Biochemist: A tryptophan near the C-terminus stands out in this site, amid strands and loops. The target is a LIM zinc-binding domain-containing protein from Bacteroidota: MTGYVKYYECSSCHYGEQFVQGPGFLVRPQSYHEYISGNHRLFHYKIHEKIISLSDQYPRLLISATYQVYKCPSCGILFNKSKVNMVSDDQLLHVNEFKCTHCRRRLKPTNINRLRRAVCPVCLKTSFIRKKEVDLLWNAAGG

The starting design is a two-helix minibinder: NLIRRVRRLQAIVRELYRIAKQRERRARRRGNGPATAFYRRIMQILGNIHISLYAILQMLKNQ

Structural biologist: That is the target's Trp138, which joins Val20 and Tyr67 in meeting the binder's Ile51. All structures here, and all verdicts on whether binding rises, falls or holds, are computed rather than measured.

Biochemist: What does the first trial, Gln10Glu/Arg14Leu/Ile51Glu/Tyr54Phe, do to the binder?

Structural biologist: It scores level with the parent, the best design so far, which stays. The pose changes, though. Glu51 leaves the hydrophobic patch to hydrogen-bond with the target's backbone at Phe25 and Leu26, while positions 10, 14 and 54 lose their hydrogen bonds. The shift makes individual mutations hard to judge.

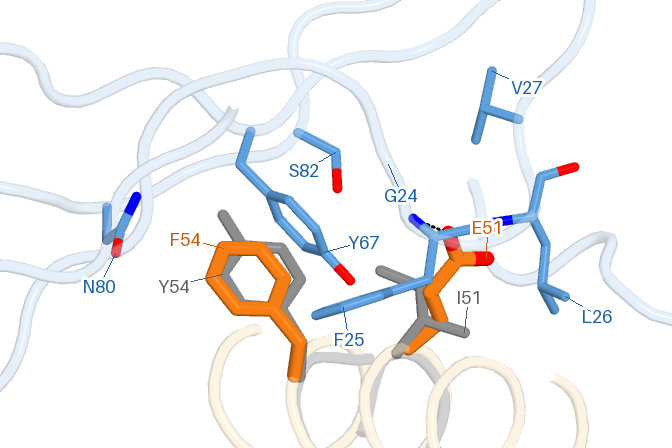
Tyr54Phe/Ile51Glu near target Phe25, Leu26 and Tyr67, with the old binder laid onto the new pose; old side chains are gray, new ones orange and target residues blue. In every panel, a dashed line is a polar contact in that particular model; a bond that most other predictions lack is treated as absent in the text.

Biochemist: And Tyr17Leu/Gly47Val, one mutation in each helix?

Structural biologist: Computed binding goes down sharply, and no reliable pose emerges. In the parent, Tyr17 rests on the target's Leu136 and hydrogen-bonds to its Leu137 backbone, which a leucine side chain cannot do. Gly47 skims that same strand, so valine may crowd it. Either could be responsible.

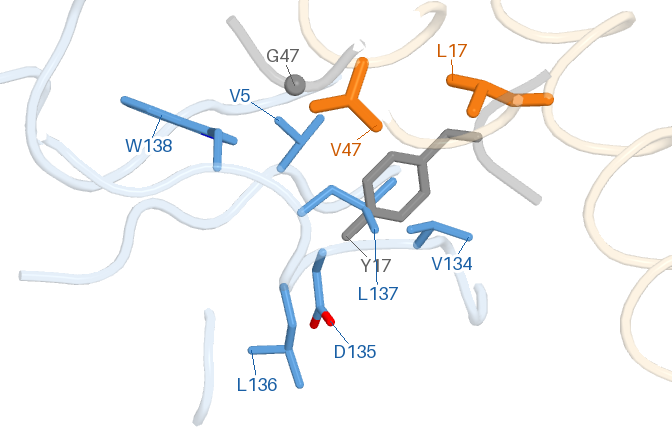
Gly47Val/Tyr17Leu beside target Leu136, Leu137 and Trp138.

Biochemist: How about Arg14Tyr/His50Asp/Tyr54Trp/Asn62Gln?

Structural biologist: That scores far below the parent, with no trustworthy placement. Arg14 and His50 normally hydrogen-bond to the target's Tyr7, and Tyr54 to its Asn80. Aspartate also brings charge toward the target's greasy Val5 and Leu136, but the causes can't be separated.

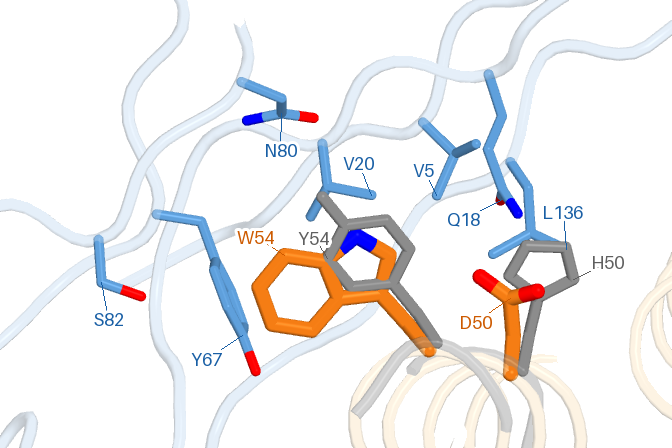
Tyr54Trp/His50Asp laid onto the earlier pose, near target Val5, Tyr67 and Leu136.

Biochemist: What comes of Arg14Met/Tyr17Val/Asn48His/Ile51Met?

Structural biologist: It is expected to reduce affinity, and the pose is uncertain. Methionine and valine lack the groups that Arg14 and Tyr17 use to bond to the target, and Ile51's snug branched shape also goes. Asn48 only grazes the target in the parent, so histidine's role is unclear.

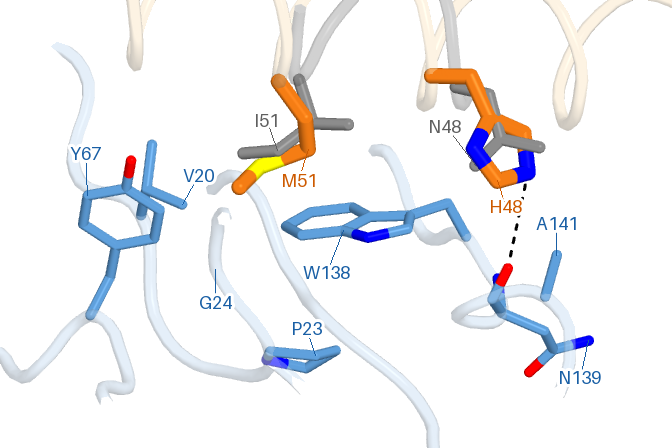
Ile51Met/Asn48His near target Val20, Tyr67, Trp138 and Asn139.

Biochemist: Take Ile51Tyr alone, in the second helix.

Structural biologist: Computed binding goes down, and the binder finds no dependable position. Isoleucine nestles among the target's Val20, Tyr67 and Trp138; a long, rigid ring probably doesn't fit there.

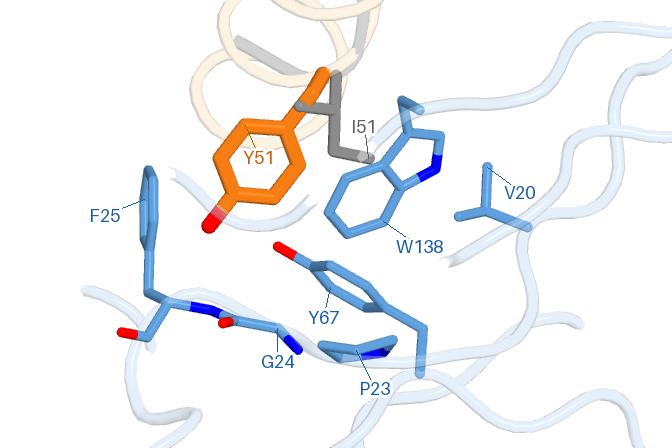
Ile51Tyr among target Val20, Tyr67 and Trp138.

Biochemist: And Gly47Leu by itself?

Structural biologist: It scores far below the parent and yields no convincing pose. Glycine scarcely brushes the target from Leu136 to Trp138, yet this single mutation is costly. I infer that having no side chain lets the helix approach that strand closely.

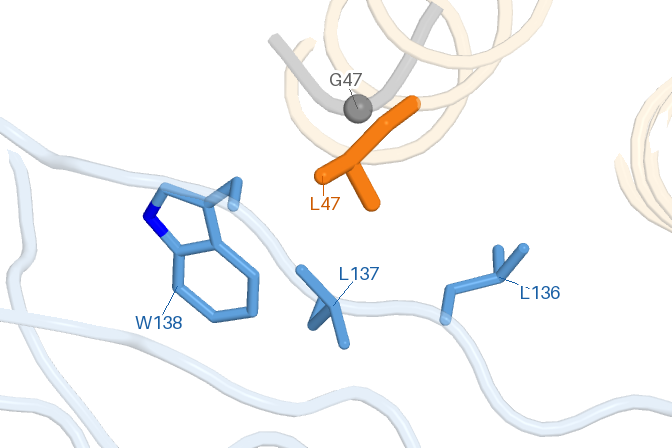
Gly47Leu facing target Leu136, Leu137 and Trp138.

Biochemist: What about just Gln10Glu, in the first helix?

Structural biologist: Predicted binding is essentially unchanged, so the parent stays. Glutamate is similar in size and maintains the hydrogen bond to the target's Gln18. The binder's Arg14 gains a bond to that glutamine, while its Tyr54 loses contact with it.

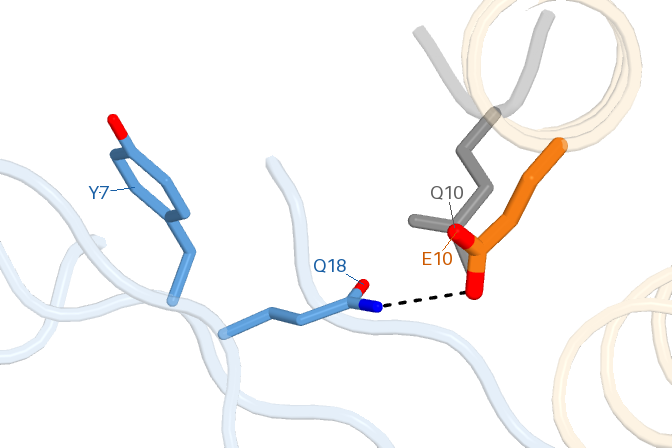
Gln10Glu near target Tyr7 and Gln18.

Biochemist: How does Ile51Leu/Ala55Val fare?

Structural biologist: It scores on a par with the parent and isn't kept. Leu51 holds the target's Tyr67 and Trp138 but lets go of Val20, and Val55 lacks alanine's contact with target Phe25. New packing of the first helix on target Val134 may compensate.

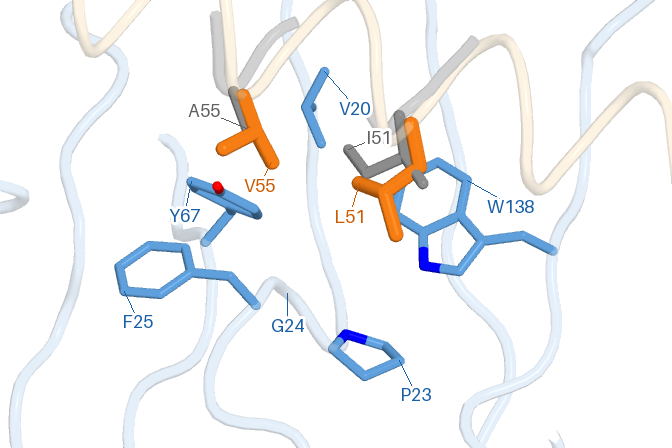
Ile51Leu/Ala55Val near target Val20, Phe25, Tyr67 and Trp138.

Biochemist: And Gly47Val/Leu57His?

Structural biologist: Computed binding goes down, with no credible pose. Leu57 lies at the fringe, by the target's Gln18. Crowding at the binder's position 47 would fit the earlier valine and leucine variants, though histidine may contribute.

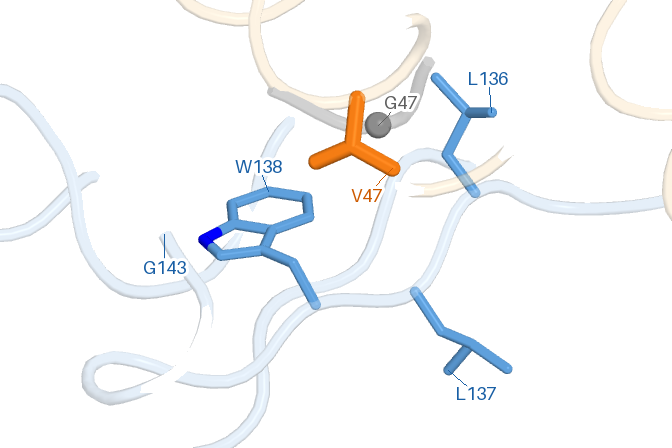
Gly47Val opposite target Leu136, Leu137 and Trp138.

Biochemist: What happens with Tyr39Phe/Met43Ala/His50Phe/Tyr54Phe?

Structural biologist: Predicted affinity holds steady, and the parent remains. Binder positions 39 and 43 make no lasting target contact. Phe50 still lies on the target's Val5 and Leu136, trading the Tyr7 hydrogen bond for packing on Gln18. Phe54, lacking a hydroxyl, loses the bond to target Asn80. Gains and losses might cancel.

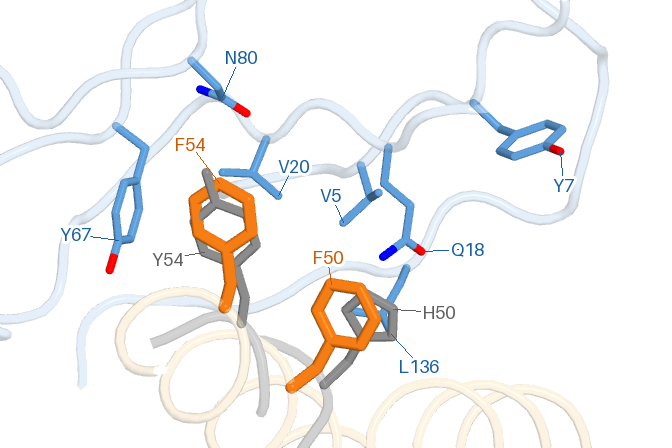
Tyr54Phe/His50Phe near target Val5, Tyr67, Asn80 and Leu136.

Biochemist: Suppose we pair Gln10Glu/His50Phe.

Structural biologist: That is expected to enhance affinity, and it becomes the parent. Phe50 gives up histidine's bond to the target's Tyr7 but spans Val5, Val20 and Leu136, a nonpolar surface suited to its ring. Glu10 and Arg14 both bond to target Gln18. Since Gln10Glu alone is neutral, phenylalanine seems to make the difference, at least in this company.

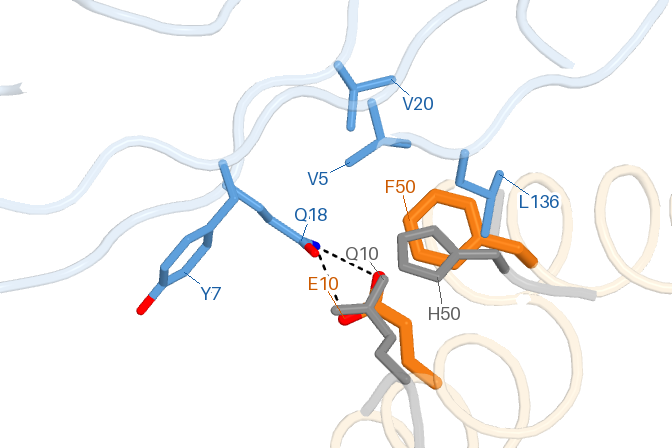
His50Phe/Gln10Glu near target Val5, Gln18, Val20 and Leu136.

Biochemist: On that parent, what does Leu57Glu do?

Structural biologist: Computed binding goes up sharply, and the mutation is carried forward. Leucine has no steady target contact, and glutamate merely grazes target Gln18, so direct contacts don't explain it. Elsewhere, the binder's Arg7 gains a salt bridge to target Glu17, and its Arg14 and Arg18 settle on target Tyr7 and Glu133, respectively. Perhaps an acid here helps seat the arginine-rich first helix.

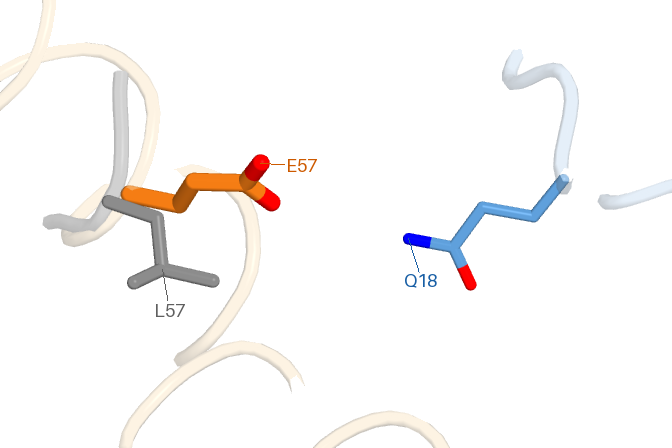
Leu57Glu beside target Gln18.

Biochemist: And Arg14Lys, which keeps the charge?

Structural biologist: It scores below the parent. Lysine still bonds to the target's Gln18 but doesn't lie against its Tyr7, as arginine's flat guanidinium group can. The binder's Arg7, Arg18 and Lys21 also lose contacts, suggesting that Arg14 steadies the whole helix.

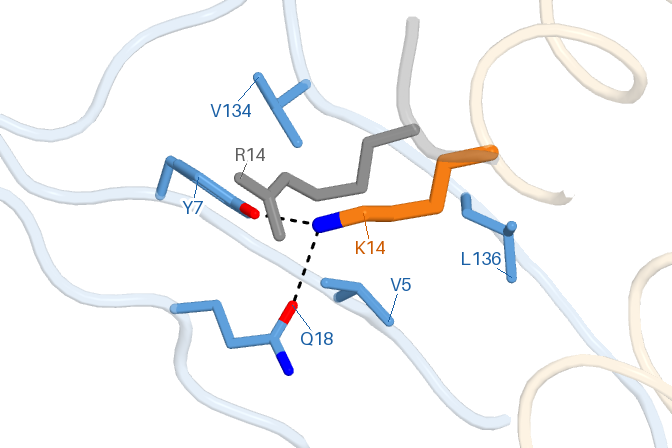
Arg14Lys near target Tyr7 and Gln18.

Biochemist: What is the outcome for Ile12Arg/Gln44Asp/Asn48His/Ala55Asp?

Structural biologist: This scores above the parent and replaces it, with all four mutations. Alanine only rests on the target's Phe25, whereas Asp55 packs on Gly24 and Phe25 and hydrogen-bonds to the Phe25 backbone and to Tyr67. His48 adds a bond to the target's Asn139 backbone. Positions 12 and 44 stay off the interface. The new bonds are plausible causes, but no mutation is isolated.

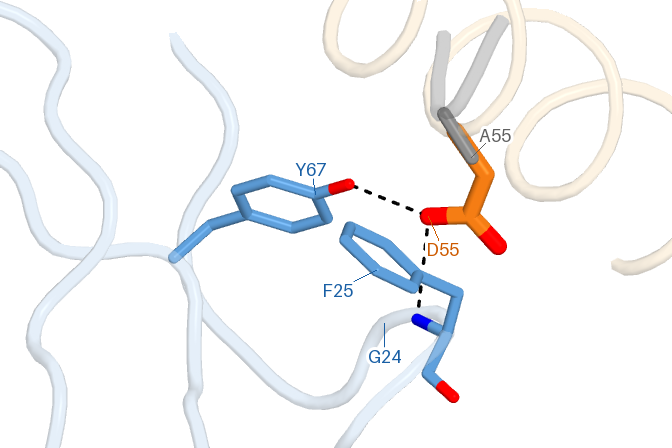
Ala55Asp with target Gly24, Phe25 and Tyr67.

Biochemist: How about Ile51Phe/Asp55Glu?

Structural biologist: That is expected to reduce affinity greatly. Glu55 preserves aspartate's hydrogen bonds, while Phe51 retains the target's Trp138 but loses its Tyr67. I suspect the ring, given Ile51Tyr, although the longer acid could also strain the fit.

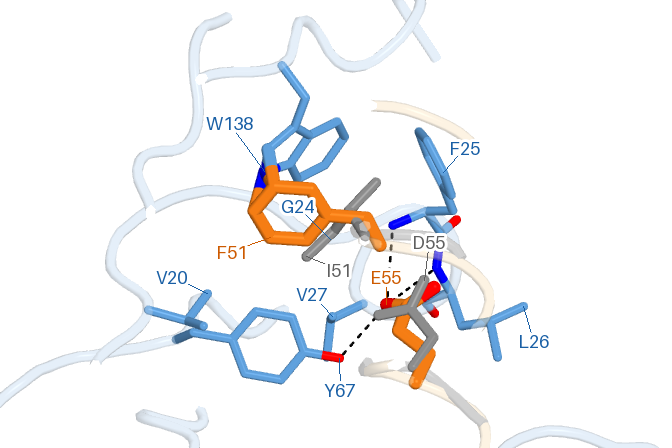
Asp55Glu/Ile51Phe near target Phe25, Tyr67 and Trp138.

Biochemist: And Glu10Ser/Tyr17Trp?

Structural biologist: Computed binding goes down. Serine seems too short to reach the target's Gln18. Tryptophan lies on target Asp135 and Leu136, but without tyrosine's hydroxyl the bond to the Leu137 backbone disappears. The binder's Arg7, Arg18 and Lys21 lose their contacts too; either mutation might loosen that helix.

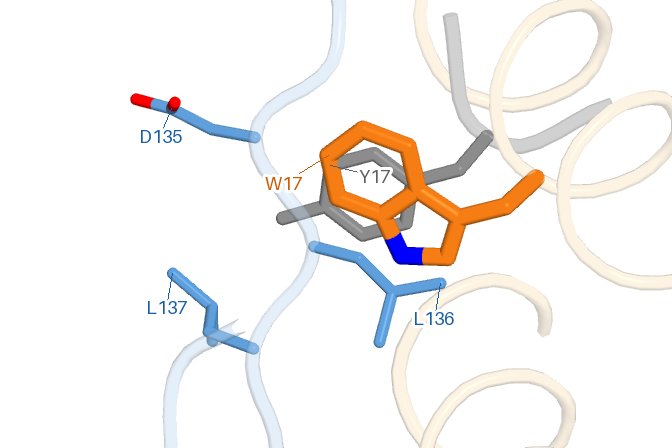
Tyr17Trp beside target Asp135, Leu136 and Leu137.

Biochemist: What does Tyr54Arg give?

Structural biologist: It scores below the parent. Like tyrosine, arginine packs on the target's Val20 and Tyr67 and bonds to its Asn80, so the contacts leave the drop unexplained. A flexible, charged chain may suit that surface less than a ring.

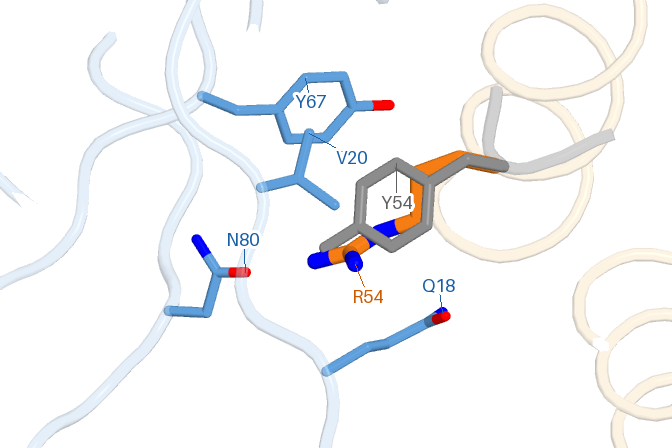
Tyr54Arg near target Val20, Tyr67 and Asn80.

Biochemist: And Glu10Ala/Arg14Glu/Phe50Arg/Gln58Phe?

Structural biologist: Computed binding goes down steeply, leaving no reliable pose. Alanine cannot bond to the target's Gln18, position 14 reverses charge, and Arg50 brings charge to a hydrophobic patch. Gln58's packing on target Tyr67 is at stake too, so no single mutation can be blamed.

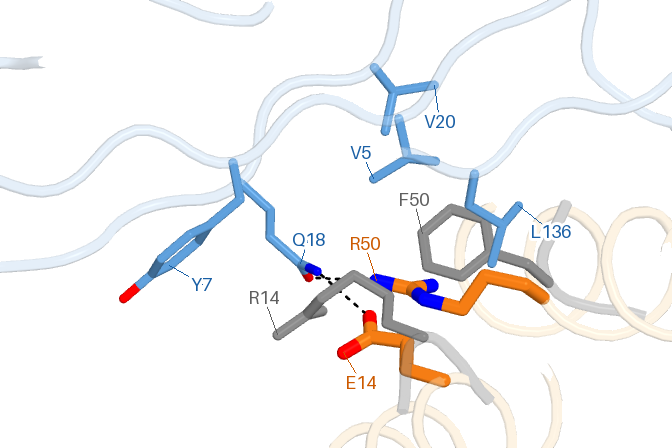
Phe50Arg/Arg14Glu near target Val5, Tyr7, Gln18, Val20 and Leu136.

Biochemist: Which design comes out best overall?

Structural biologist: The one carrying Gln10Glu/Ile12Arg/Gln44Asp/Asn48His/His50Phe/Ala55Asp/Leu57Glu. It scores far above the start, with a confidently predicted interface: NLIRRVRRLEARVRELYRIAKQRERRARRRGNGPATAFYRRIMDILGHIFISLYDIEQMLKNQ

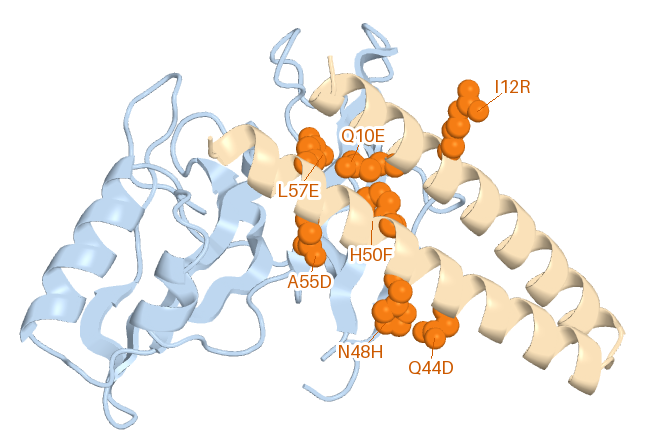
The final complex, with the target pale blue, the binder pale orange and side chains that differ from the start as orange spheres.

Biochemist: So what does this target want from a binder?

Structural biologist: The predictions favor a hydrophobic center on the second helix: phenylalanine at 50 over the target's Val5, Val20 and Leu136, a branched aliphatic residue at 51 against its Tyr67 and Trp138, and tyrosine at 54 reaching its Asn80. Glycine at 47 appears to allow a close approach.

Around that center they favor polar anchors: binder Glu10 and Arg14 at target Gln18, with Arg14 also on Tyr7, and binder Tyr17 at the target's Leu137 backbone. Glutamate at 57 helps, apparently indirectly, while Asp55 and His48 are supported only as part of a group.

They argue against bulk at binder position 47, rings at 51, lysine at 14 and arginine at 54, and, less certainly, against charge at 50 or giving up Tyr17.